Student: The target is a bacterial HTH tetR-type domain-containing protein, with this sequence: MKKTTKTDFSHAKQKRSEKTLDDLLDAALEIVEGAKPEKFTSRWLAEKSGYSLGTLIKRLGSIENVFLWAINKGREKHFESFAEIIAAFDSNRPLNEFIEMMTDECLAAIKKVNPKVIQFFENRSAKKNMLSSDFYNYTDVLVKPYLETAKRNKTQTFRDLSQDEAILIFRAILVLLERPFVEGNAIAGSAKHRKLVIENITRLLGK

The starting nanobody, numbered sequentially along its chain, is: DVQLQASGGGSVQAGGSLRLSCVASQNIFKNSPSGWYRQVPGSQRERVALIASVSPFYAGSVEGRFTISRDNAKNSIYLQMNNLKPEDSAVYYCRALYRKIYWGQGTQVTVSS

The two are predicted to dock like this:
């Protein structure tokens, strides 16, 4: 008995699982990219993912876990796009141009995000037994590309950072960029916000 | 599923110009890093140009000669290539990073002396 149908059945099960994850990732990115608050419901998530709510809950444990996972993964994928931008930075340009570029790209991205999505994520993570590292770790994908870009930079304006320090700094940089939008601060996205972010990032990354 | 289709390659004499186009089957270039890569047989693909939300980026070998642009209404990115050199001969691929990596099929550029 050399031929079996088990391989075909296993491939079908694996293909179905991968599609469900991709559909959840697509929905997560749409949530992060500015879903309207009045549509931010479990019914909306089921419709966007193309699967029943019961199927999603069976995979992820609860509807709250489905939302938190989706938001966290959507943010992580967004930051993977930034990793490519960091890696593309010209090695002959100094740190101040890197900071200006990074600030402008991040502000452009944050302006597309509905701040209520960030508030929802924070409120649900605070109430519960959510993994705190998943709440904060989505900027960590930027650390390796940054350290590699800084190492090959020829201008001597980038200081050496350990991996641990870079992780903390990049989490702090997100706070400087994001908090004014989430809090409804009048400076959010303004020239003043940009200036203050650049000045403080320069203190963190510069010599 | 998203498909990228590159076009606009061809043969040209050194000093000439070409304009490459890449059309996506869905609107993915709007908010995702997108760009052009090139490959000479036997080598790895190298990044030529990238366009992000605000900033373009260029390889040093093409800076000042090539210009990347995006037209979101047409689901397209472009590469204007001026002052072409024989060293620019390669297959050019468009690429988008939107949740995952998408590649076009490529378009040949040949620059003769």
């Amino acid at each position: 008995m050399k031929k079996t149908t088990k391989t075909d059945f296993s491939h079908a099960k694996q293909k179905r699982s991968e599609k469900t994850l991709d559909d959840l990732l697509d929905a997560a990115l749409e949530i992060v990219e500015g879903a309207k608050p009045e549509k931010f419901t479990s019914r909306w998530l089921a419709e966007k993912s193309g699967y029943s709510l019961g199927t999603l809950i069976k995979r992820l444990g609860s509807i709250e876990n489905v939302f938190l996972w989706a938001i966290n993964k959507g943010r992580e994928k967004h930051f993977e796009s930034f990793a490519e931008i960091i890696a593309a930075f010209d090695s002959n340009r100094p740190l101040n141009e890197f900071i200006e570029m990074m600030t402008d790209e991040c502000l452009a991205a944050i302006k597309k995000v509905n701040p209520k999505v960030i508030q929802f994520f924070e409120n649900r993570s605070a109430k519960k037994n959510m993994l705190s590292s998943d709440f904060y770790n989505y900027t960590d994908v930027l650390v390796k590309p940054y350290l590699e870009t800084a190492k090959r930079n020829k201008t001597q304006t980038f200081r050496d950072l350990s991996q641990d320090e870079a992780i903390l700094i990049f989490r702090a940089i997100l706070v400087l960029l994001e908090r004014p939008f989430v809090e409804g601060n009048a400076i959010a996205g303004s020239a003043k916000h940009r200036k203050l972010v650049i000045e403080n990032i320069t203190r963190l990354l510069g010599k | 599923d998203v498909q990228l289709q590159a076009s606009g390659g061809g043969s040209v004499q050194a000093g000439g110009s070409l304009r490459l186009s890449c059309v996506a089957s869905q609107n993915i270039f709007k908010n995702s890093p997108s760009g052009w890569y090139r490959q000479v047989p036997g080598s790895q693909r190298e990044r030529v140009a990238l366009i992000a939300s605000v900033s373009p980026f260029y390889a040093g070998s093409v800076e000042g000669r090539f210009t990347i642009s995006r037209d979101n209404a047409k689901n397209s990115i472009y590469l204007q290539m001026n002052n072409l050199k024989p060293e620019d001969s390669a297959v050019y691929y468009c690429r988008a990073l939107y949740r995952k990596i998408y590649w076009g099929q490529g378009t040949q550029v040949t620059v003769s002396s």

Tutor: Every structure and outcome here is computed by a predictive model, and no binding has been measured.

Student: The first mutant changes the binder's proline 33 to alanine, alanine 52 to glycine and arginine 95 to lysine. What happens?

Tutor: It underperforms the starting design, our reference, in silico. Pro33 in CDR1 and Ala52 in CDR2 both rest against the target's helical Ile85. Ala33 loses that contact, though it gains a backbone hydrogen bond to target Ser81, and Gly52 only grazes Ile85. In CDR3, Lys95 keeps the salt bridge to target Glu84. Binder Leu50 now reaches Ile85, but binder Ser55 loses a hydrogen bond to target Glu105. Thinner nonpolar packing may be the cost, though no swap is isolated.

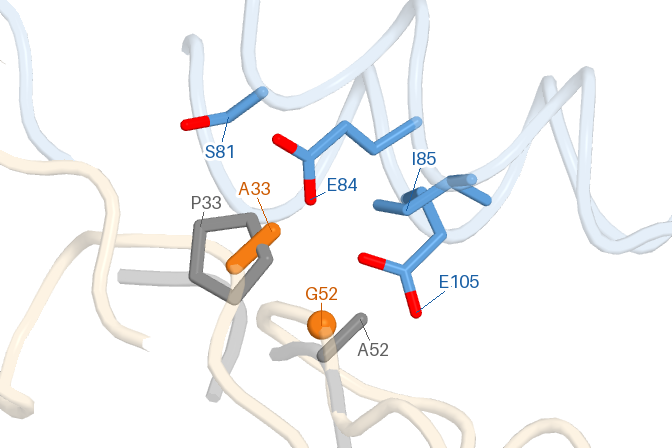
Proline 33 to alanine and alanine 52 to glycine near Ser81, Glu84, Ile85 and Glu105, with old side chains gray, new ones orange and target residues blue. Each close-up shows one of several predicted models, with close polar atoms joined by dashes; the text follows the consensus of the predictions, so the two can differ.

Student: What about leucine 50 to methionine, serine 53 to aspartate and valine 54 to asparagine, all in CDR2?

Tutor: Predicted affinity decreases sharply, and the model finds no reliable placement for the binder. In the reference, Leu50 lies against target Glu84, while the backbones of Ser53 and Val54 hydrogen-bond to target Glu105. Putting an aspartate beside that glutamate could cause repulsion, although either other swap might contribute.

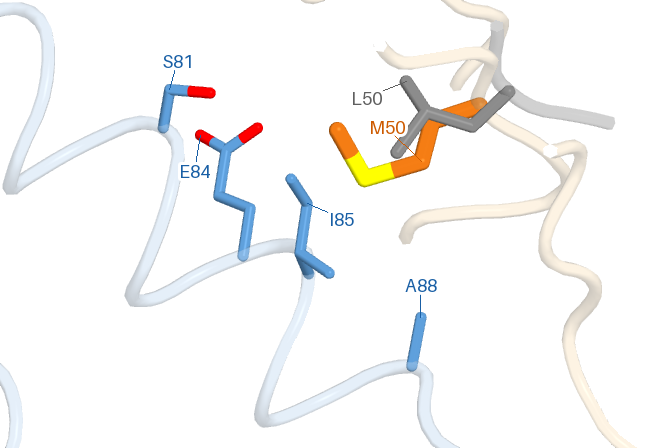
Leucine 50 to methionine, with target Ser81, Glu84, Ile85 and Ala88.

Student: And phenylalanine 57 to valine alone?

Tutor: That is predicted to destabilize the complex greatly, leaving its arrangement uncertain. The ring of Phe57, in CDR2, covers a nonpolar patch formed by target Ile85, Ala88 and Met101. Valine is hydrophobic too, but probably too short to span it.

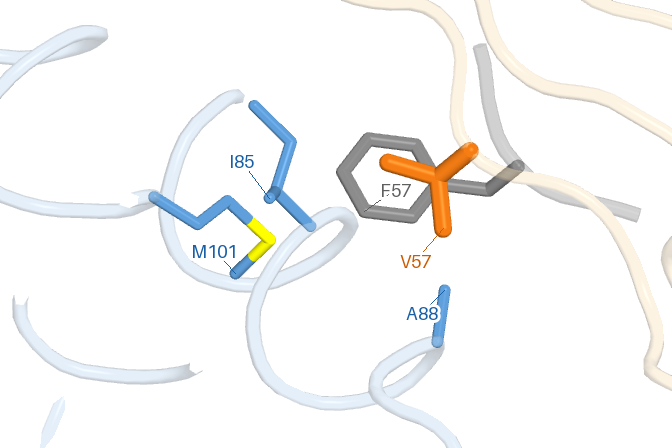
Phenylalanine 57 to valine, with target Ile85, Ala88 and Met101.

Student: Suppose we change leucine 50 to alanine, leucine 97 to glycine and tyrosine 98 to phenylalanine.

Tutor: The modelled interaction gets much weaker, with no convincing docking. Leu50 and CDR3's Leu97 both press against target Glu84, whereas neighbouring Tyr98 has no consistent partner. Trimming both leucines plausibly strips away packing, and glycine may also loosen the loop.

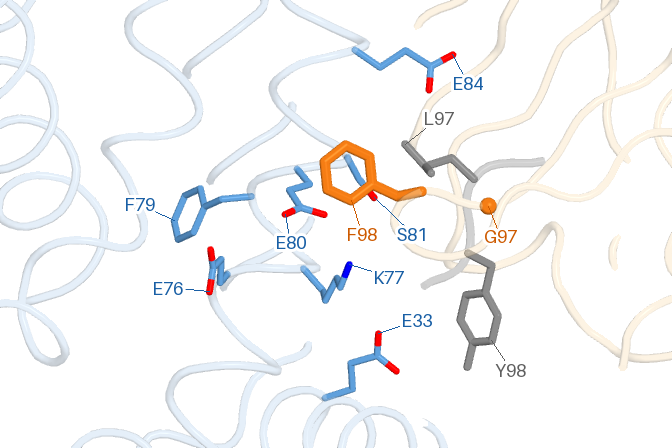
Leucine 97 to glycine and tyrosine 98 to phenylalanine, overlaid on the reference pose near target Lys77, Glu80, Ser81 and Glu84.

Student: How do asparagine 31 to lysine, serine 55 to threonine and arginine 95 to tryptophan fare?

Tutor: Together they are expected to hurt badly, and the binder's position becomes unclear. In the reference, Asn31 of CDR1 hydrogen-bonds to target Lys112, Ser55 of CDR2 to target Glu105, and Arg95 pairs with target Glu84. Lys31 would face a like charge, and tryptophan cannot form a salt bridge. Both are reasonable suspects, but the three effects cannot be separated.

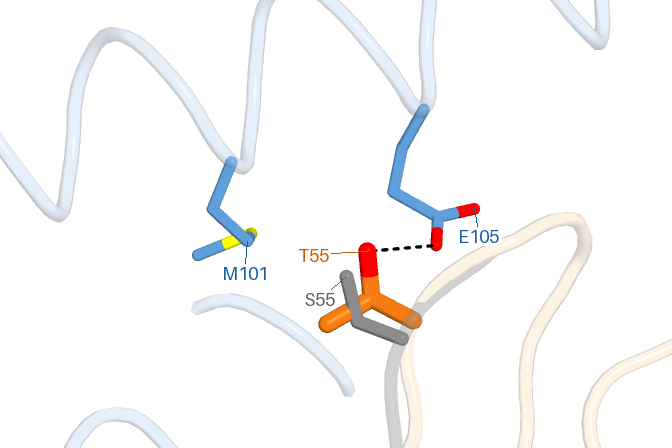
Serine 55 to threonine, with target Met101 and Glu105.

Student: What does leucine 97 to isoleucine do?

Tutor: It underperforms by a wide margin in silico, yielding no trustworthy complex. Isoleucine is the same size as leucine but branches closer to the backbone, which might spoil the fit against target Glu84 or reshape CDR3. The contacts alone don't explain so large an effect.

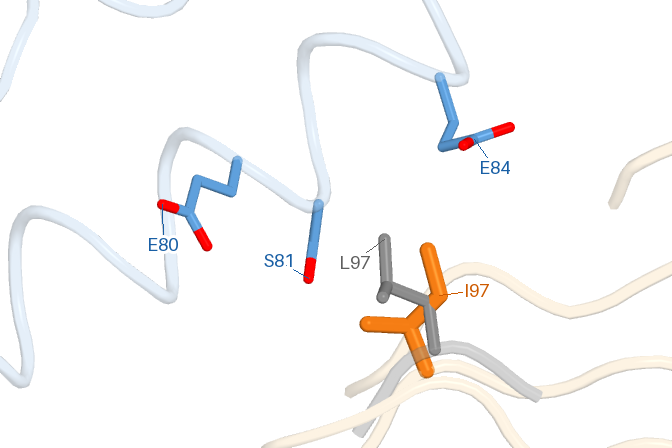
Leucine 97 to isoleucine, with target Glu80, Ser81 and Glu84.

Student: Next are proline 33 to histidine, serine 53 to histidine and valine 54 to asparagine.

Tutor: Predicted affinity falls steeply, and the model cannot settle the binder in place. Pro33 sits against target Ser81 and Ile85, while Ser53 and Val54 hold their backbones close to target Glu105. Histidine rings may crowd these close approaches. Asn54 also appeared in an earlier poor mutant, but again it has company.

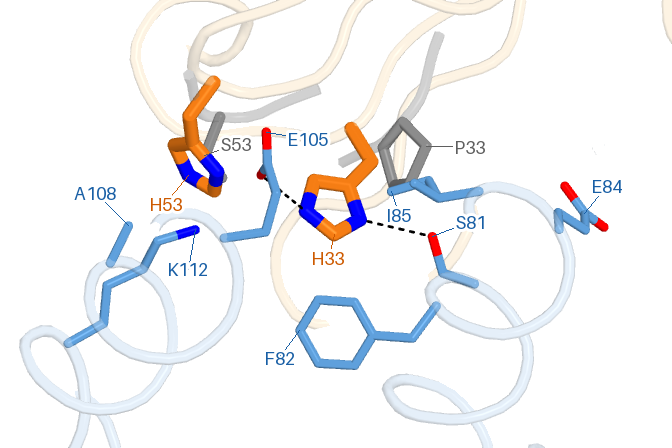
Proline 33 to histidine and serine 53 to histidine, with target Ser81, Ile85, Glu105 and Lys112.

Student: Glu105 is negative, so what about the binder's valine 54 to arginine?

Tutor: This is predicted to destabilize the complex severely, with no dependable binding geometry. Val54 nestles its side chain against target Glu105 while its backbone makes the hydrogen bond. A long, flexible arginine may disturb that fit, whatever its charge offers.

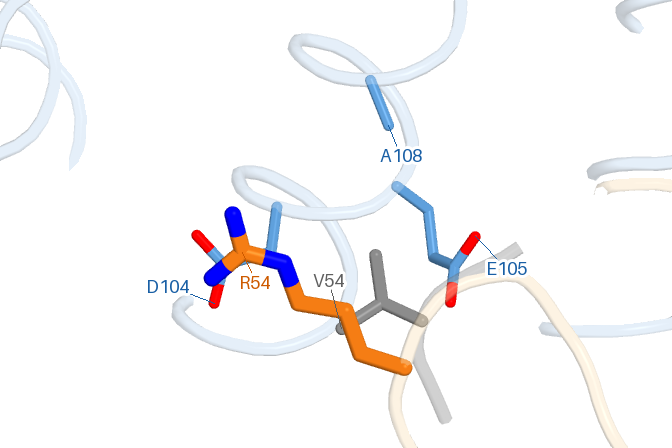
Valine 54 to arginine, with target Asp104, Glu105 and Ala108.

Student: And asparagine 31 to tyrosine, arginine 95 to leucine and arginine 99 to tyrosine?

Tutor: The modelled interaction becomes far weaker, and no clear docking emerges. Arg99 in CDR3 touches target Leu29 and forms a salt bridge with target Asp26, as Arg95 does with Glu84. Neutral replacements cannot keep those pairings, and Tyr31 may not reproduce the hydrogen bond to target Lys112. Lost charge pairing is a likely contributor.

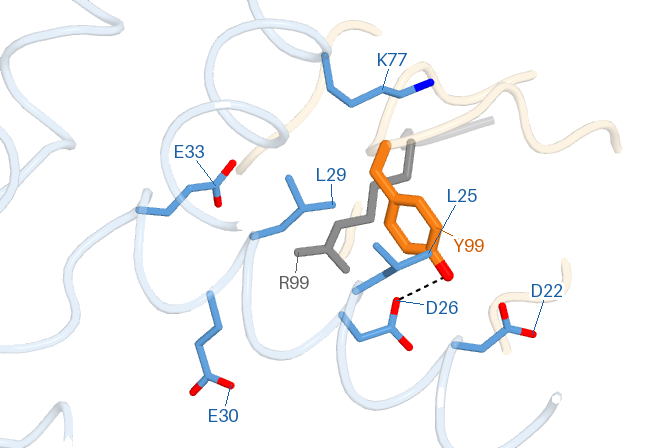
Arginine 99 to tyrosine, with target Leu25, Asp26, Leu29 and Lys77.

Student: What comes of serine 55 to phenylalanine, phenylalanine 57 to serine and tyrosine 98 to leucine?

Tutor: They are expected to hurt a great deal, leaving the placement unresolved. Phe55 would put a bulky ring where serine hydrogen-bonds to target Glu105. Ser57, like valine before it, is probably too short to cover target Ile85, Ala88 and Met101. Tyr98 had no regular contact to lose.

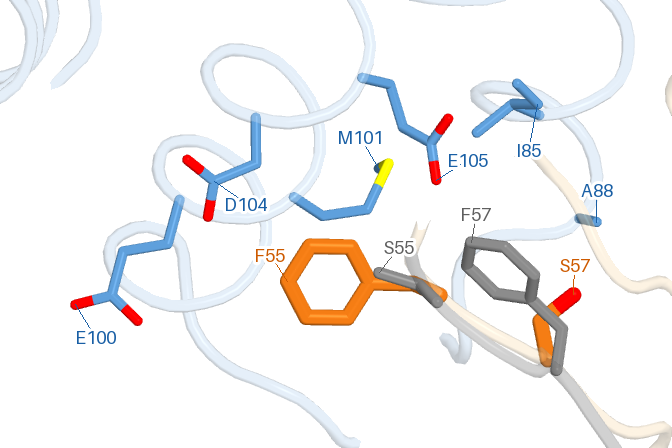
Serine 55 to phenylalanine and phenylalanine 57 to serine, with target Ile85, Ala88, Met101 and Glu105.

Student: How about lysine 30 to glutamate, phenylalanine 57 to glutamine and tyrosine 98 to aspartate?

Tutor: Predicted affinity increases, so this mutant becomes the reference, with all three swaps carried forward. Gln57 still lies against target Ala88 and Met101, and its amide adds hydrogen bonds to the target backbone at Ile85 and at Phe89, in the adjoining loop. Asp98 turns an idle position into a salt bridge with target Lys77. Position 30, in CDR1, has no lasting contact before or after.

Elsewhere, binder Val54 picks up target Asp104, while Ser55 loses its side-chain hydrogen bond to Glu105 and Arg99 its packing against Asp26. The new polar contacts plausibly outweigh these losses, but no single swap can take the credit.

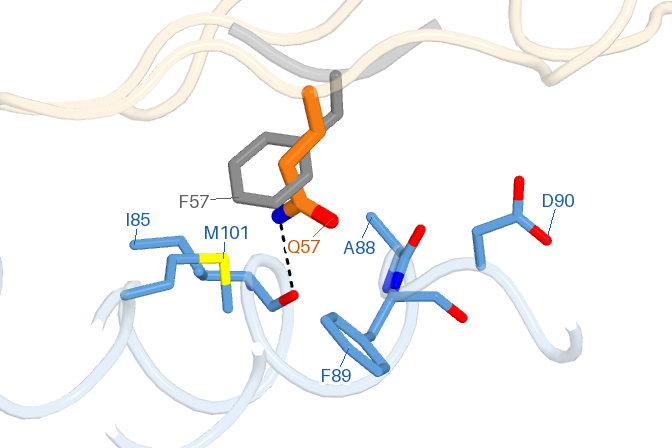
Phenylalanine 57 to glutamine, with target Ile85, Ala88, Phe89 and Met101.

Student: From that reference, what does leucine 50 to isoleucine do?

Tutor: The modelled interaction gets weaker. In this reference, Leu50 leans on target Ile85, whereas Ile50 touches target Ala88 instead. Trading a large hydrophobic partner for a small one probably buries less nonpolar surface.

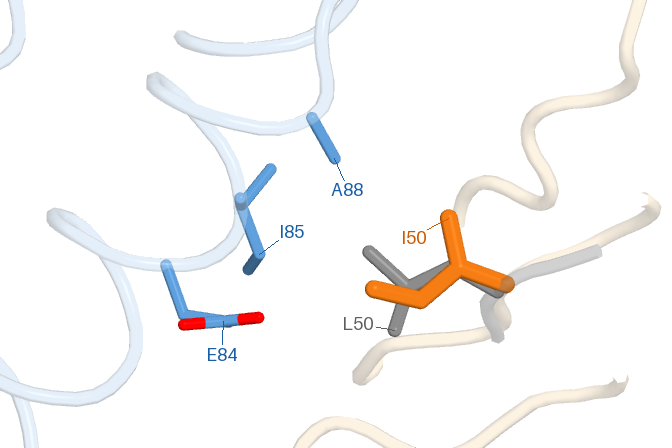
Leucine 50 to isoleucine, with target Glu84, Ile85 and Ala88.

Student: And proline 33 to alanine, glutamine 57 to tyrosine and aspartate 98 to glutamate?

Tutor: That mutant underperforms heavily in silico and has no credible bound arrangement. Tyr57 lacks the amide that bonded to the backbone of target Ile85 and Phe89. Bulk alone is a doubtful explanation, since phenylalanine fitted there. Ala33 offers target Ser81 less surface, and Glu98 keeps its charge but may misalign with target Lys77. Any of these could matter.

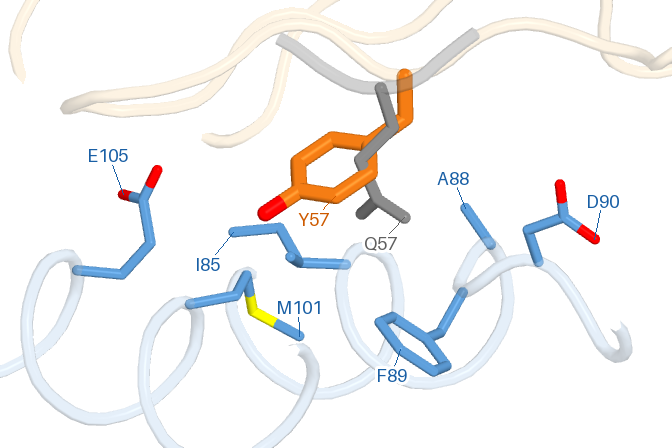
Glutamine 57 to tyrosine, with target Ile85, Ala88, Phe89 and Met101.

Student: What happens with alanine 52 to glutamate?

Tutor: It is predicted to destabilize the complex strongly, and the docking becomes unreliable. Ala52 tucks its methyl group against target Ile85. Glutamate would push a larger, charged group into that nonpolar contact, near target Glu105, so crowding and repulsion are both plausible.

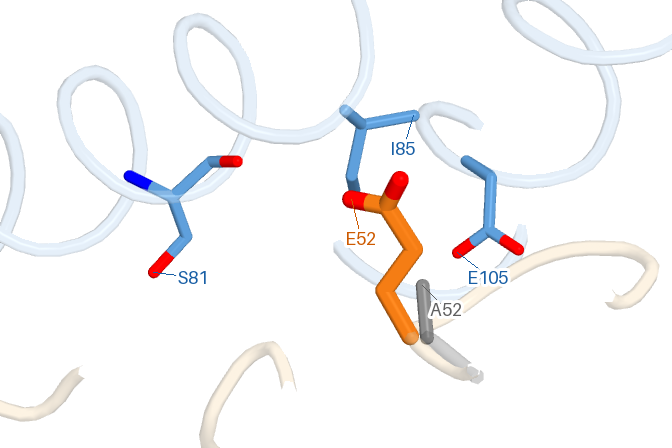
Alanine 52 to glutamate, overlaid on the reference pose with target Ser81, Ile85 and Glu105.

Student: Consider proline 33 to asparagine, leucine 50 to tryptophan and leucine 97 to tyrosine.

Tutor: Predicted affinity drops a long way, with no well-defined complex. The original residues touch target Ser81, Ile85 and Glu84, respectively, along one helix. The aromatic rings may not fit there, and asparagine gives up proline's rigidity. Since smaller and same-sized replacements for the leucines also fared poorly, shape probably matters as well as size.

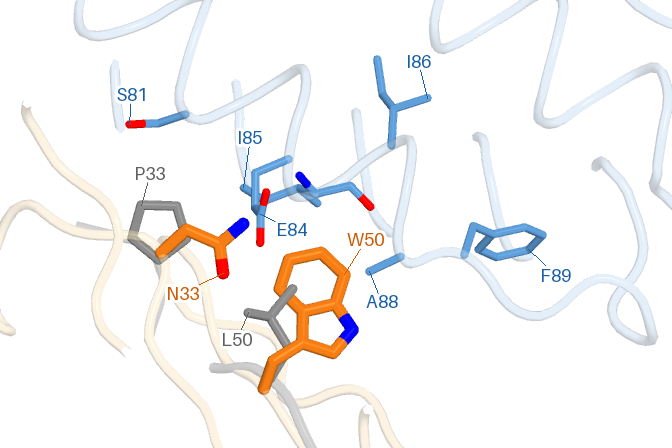
Leucine 50 to tryptophan and proline 33 to asparagine, overlaid on the reference pose with target Ser81, Glu84, Ile85 and Ala88.

Student: What about valine 54 to leucine?

Tutor: This is expected to hurt considerably, and the model is unsure where the binder sits. Val54 fits against target Asp104 and Glu105, with its backbone bonded to the latter. Leucine stays nonpolar but is longer and branches differently. Taken with the arginine and asparagine mutants, this suggests a need for valine's compact, branched shape.

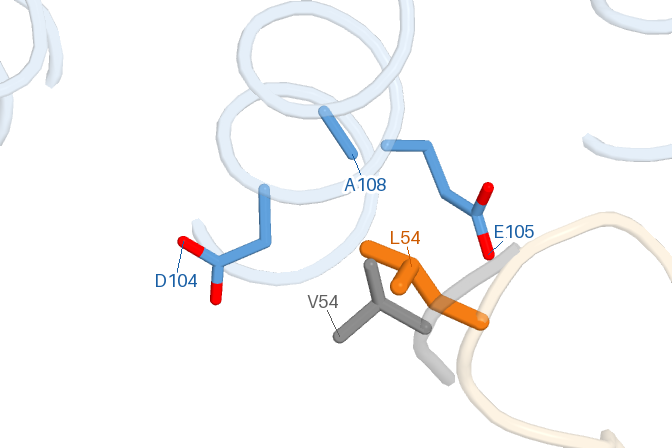
Valine 54 to leucine, with target Asp104, Glu105 and Ala108.

Student: And serine 55 to threonine by itself?

Tutor: It outperforms the reference in silico and is kept. Thr55 preserves serine's backbone hydrogen bond to target Glu105 and adds contact with target Met101, presumably through its extra methyl group. The same swap appeared earlier alongside Lys31 and Trp95. That poor result now points toward those companions, although the reference was different then.

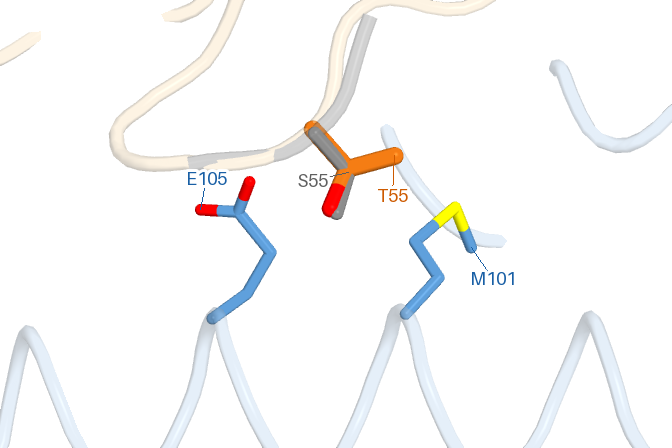
Serine 55 to threonine, with target Met101 and Glu105.

Student: Which design comes out best overall?

Tutor: This latest one, carrying Glu30, Thr55, Gln57 and Asp98. It far outperforms the start in silico, though its predicted interface is only moderately certain. Its sequence is: DVQLQASGGGSVQAGGSLRLSCVASQNIFENSPSGWYRQVPGSQRERVALIASVTPQYAGSVEGRFTISRDNAKNSIYLQMNNLKPEDSAVYYCRALDRKIYWGQGTQVTVSS

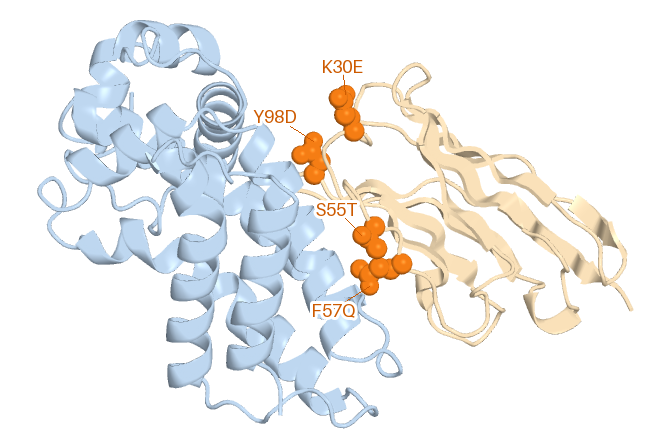
The whole final complex, with the target pale blue, the binder pale orange and side chains that differ from the start as orange spheres.

Student: So what does this target want from a binder?

Tutor: The predictions favor a close fit by CDR2. That means leucine at 50 and a small alanine at 52 against target Ile85, and serine 53, valine 54 and threonine 55 presenting their backbones to target Glu105. At 57 they favor a side chain long enough to reach target Ala88 and Met101, with glutamine also able to bond to the target backbone. Binder Pro33 and Leu97 add packing against target Ser81 and Glu84.

Around that core, the favored design matches charges: binder Arg95 with target Glu84, binder Asp98 with target Lys77, and framework Glu63 with target Arg93. Binder Asn31 hydrogen-bonds to target Lys112. Support for these pairings is less direct, since none was changed alone.

The predictions argue against short side chains at 57, longer ones at 54, glutamate at 52 and, more tentatively, giving up the charge at 95. Even isoleucine for leucine at 50 or 97 is expected to hurt, so similar chemistry seems no substitute for the same shape.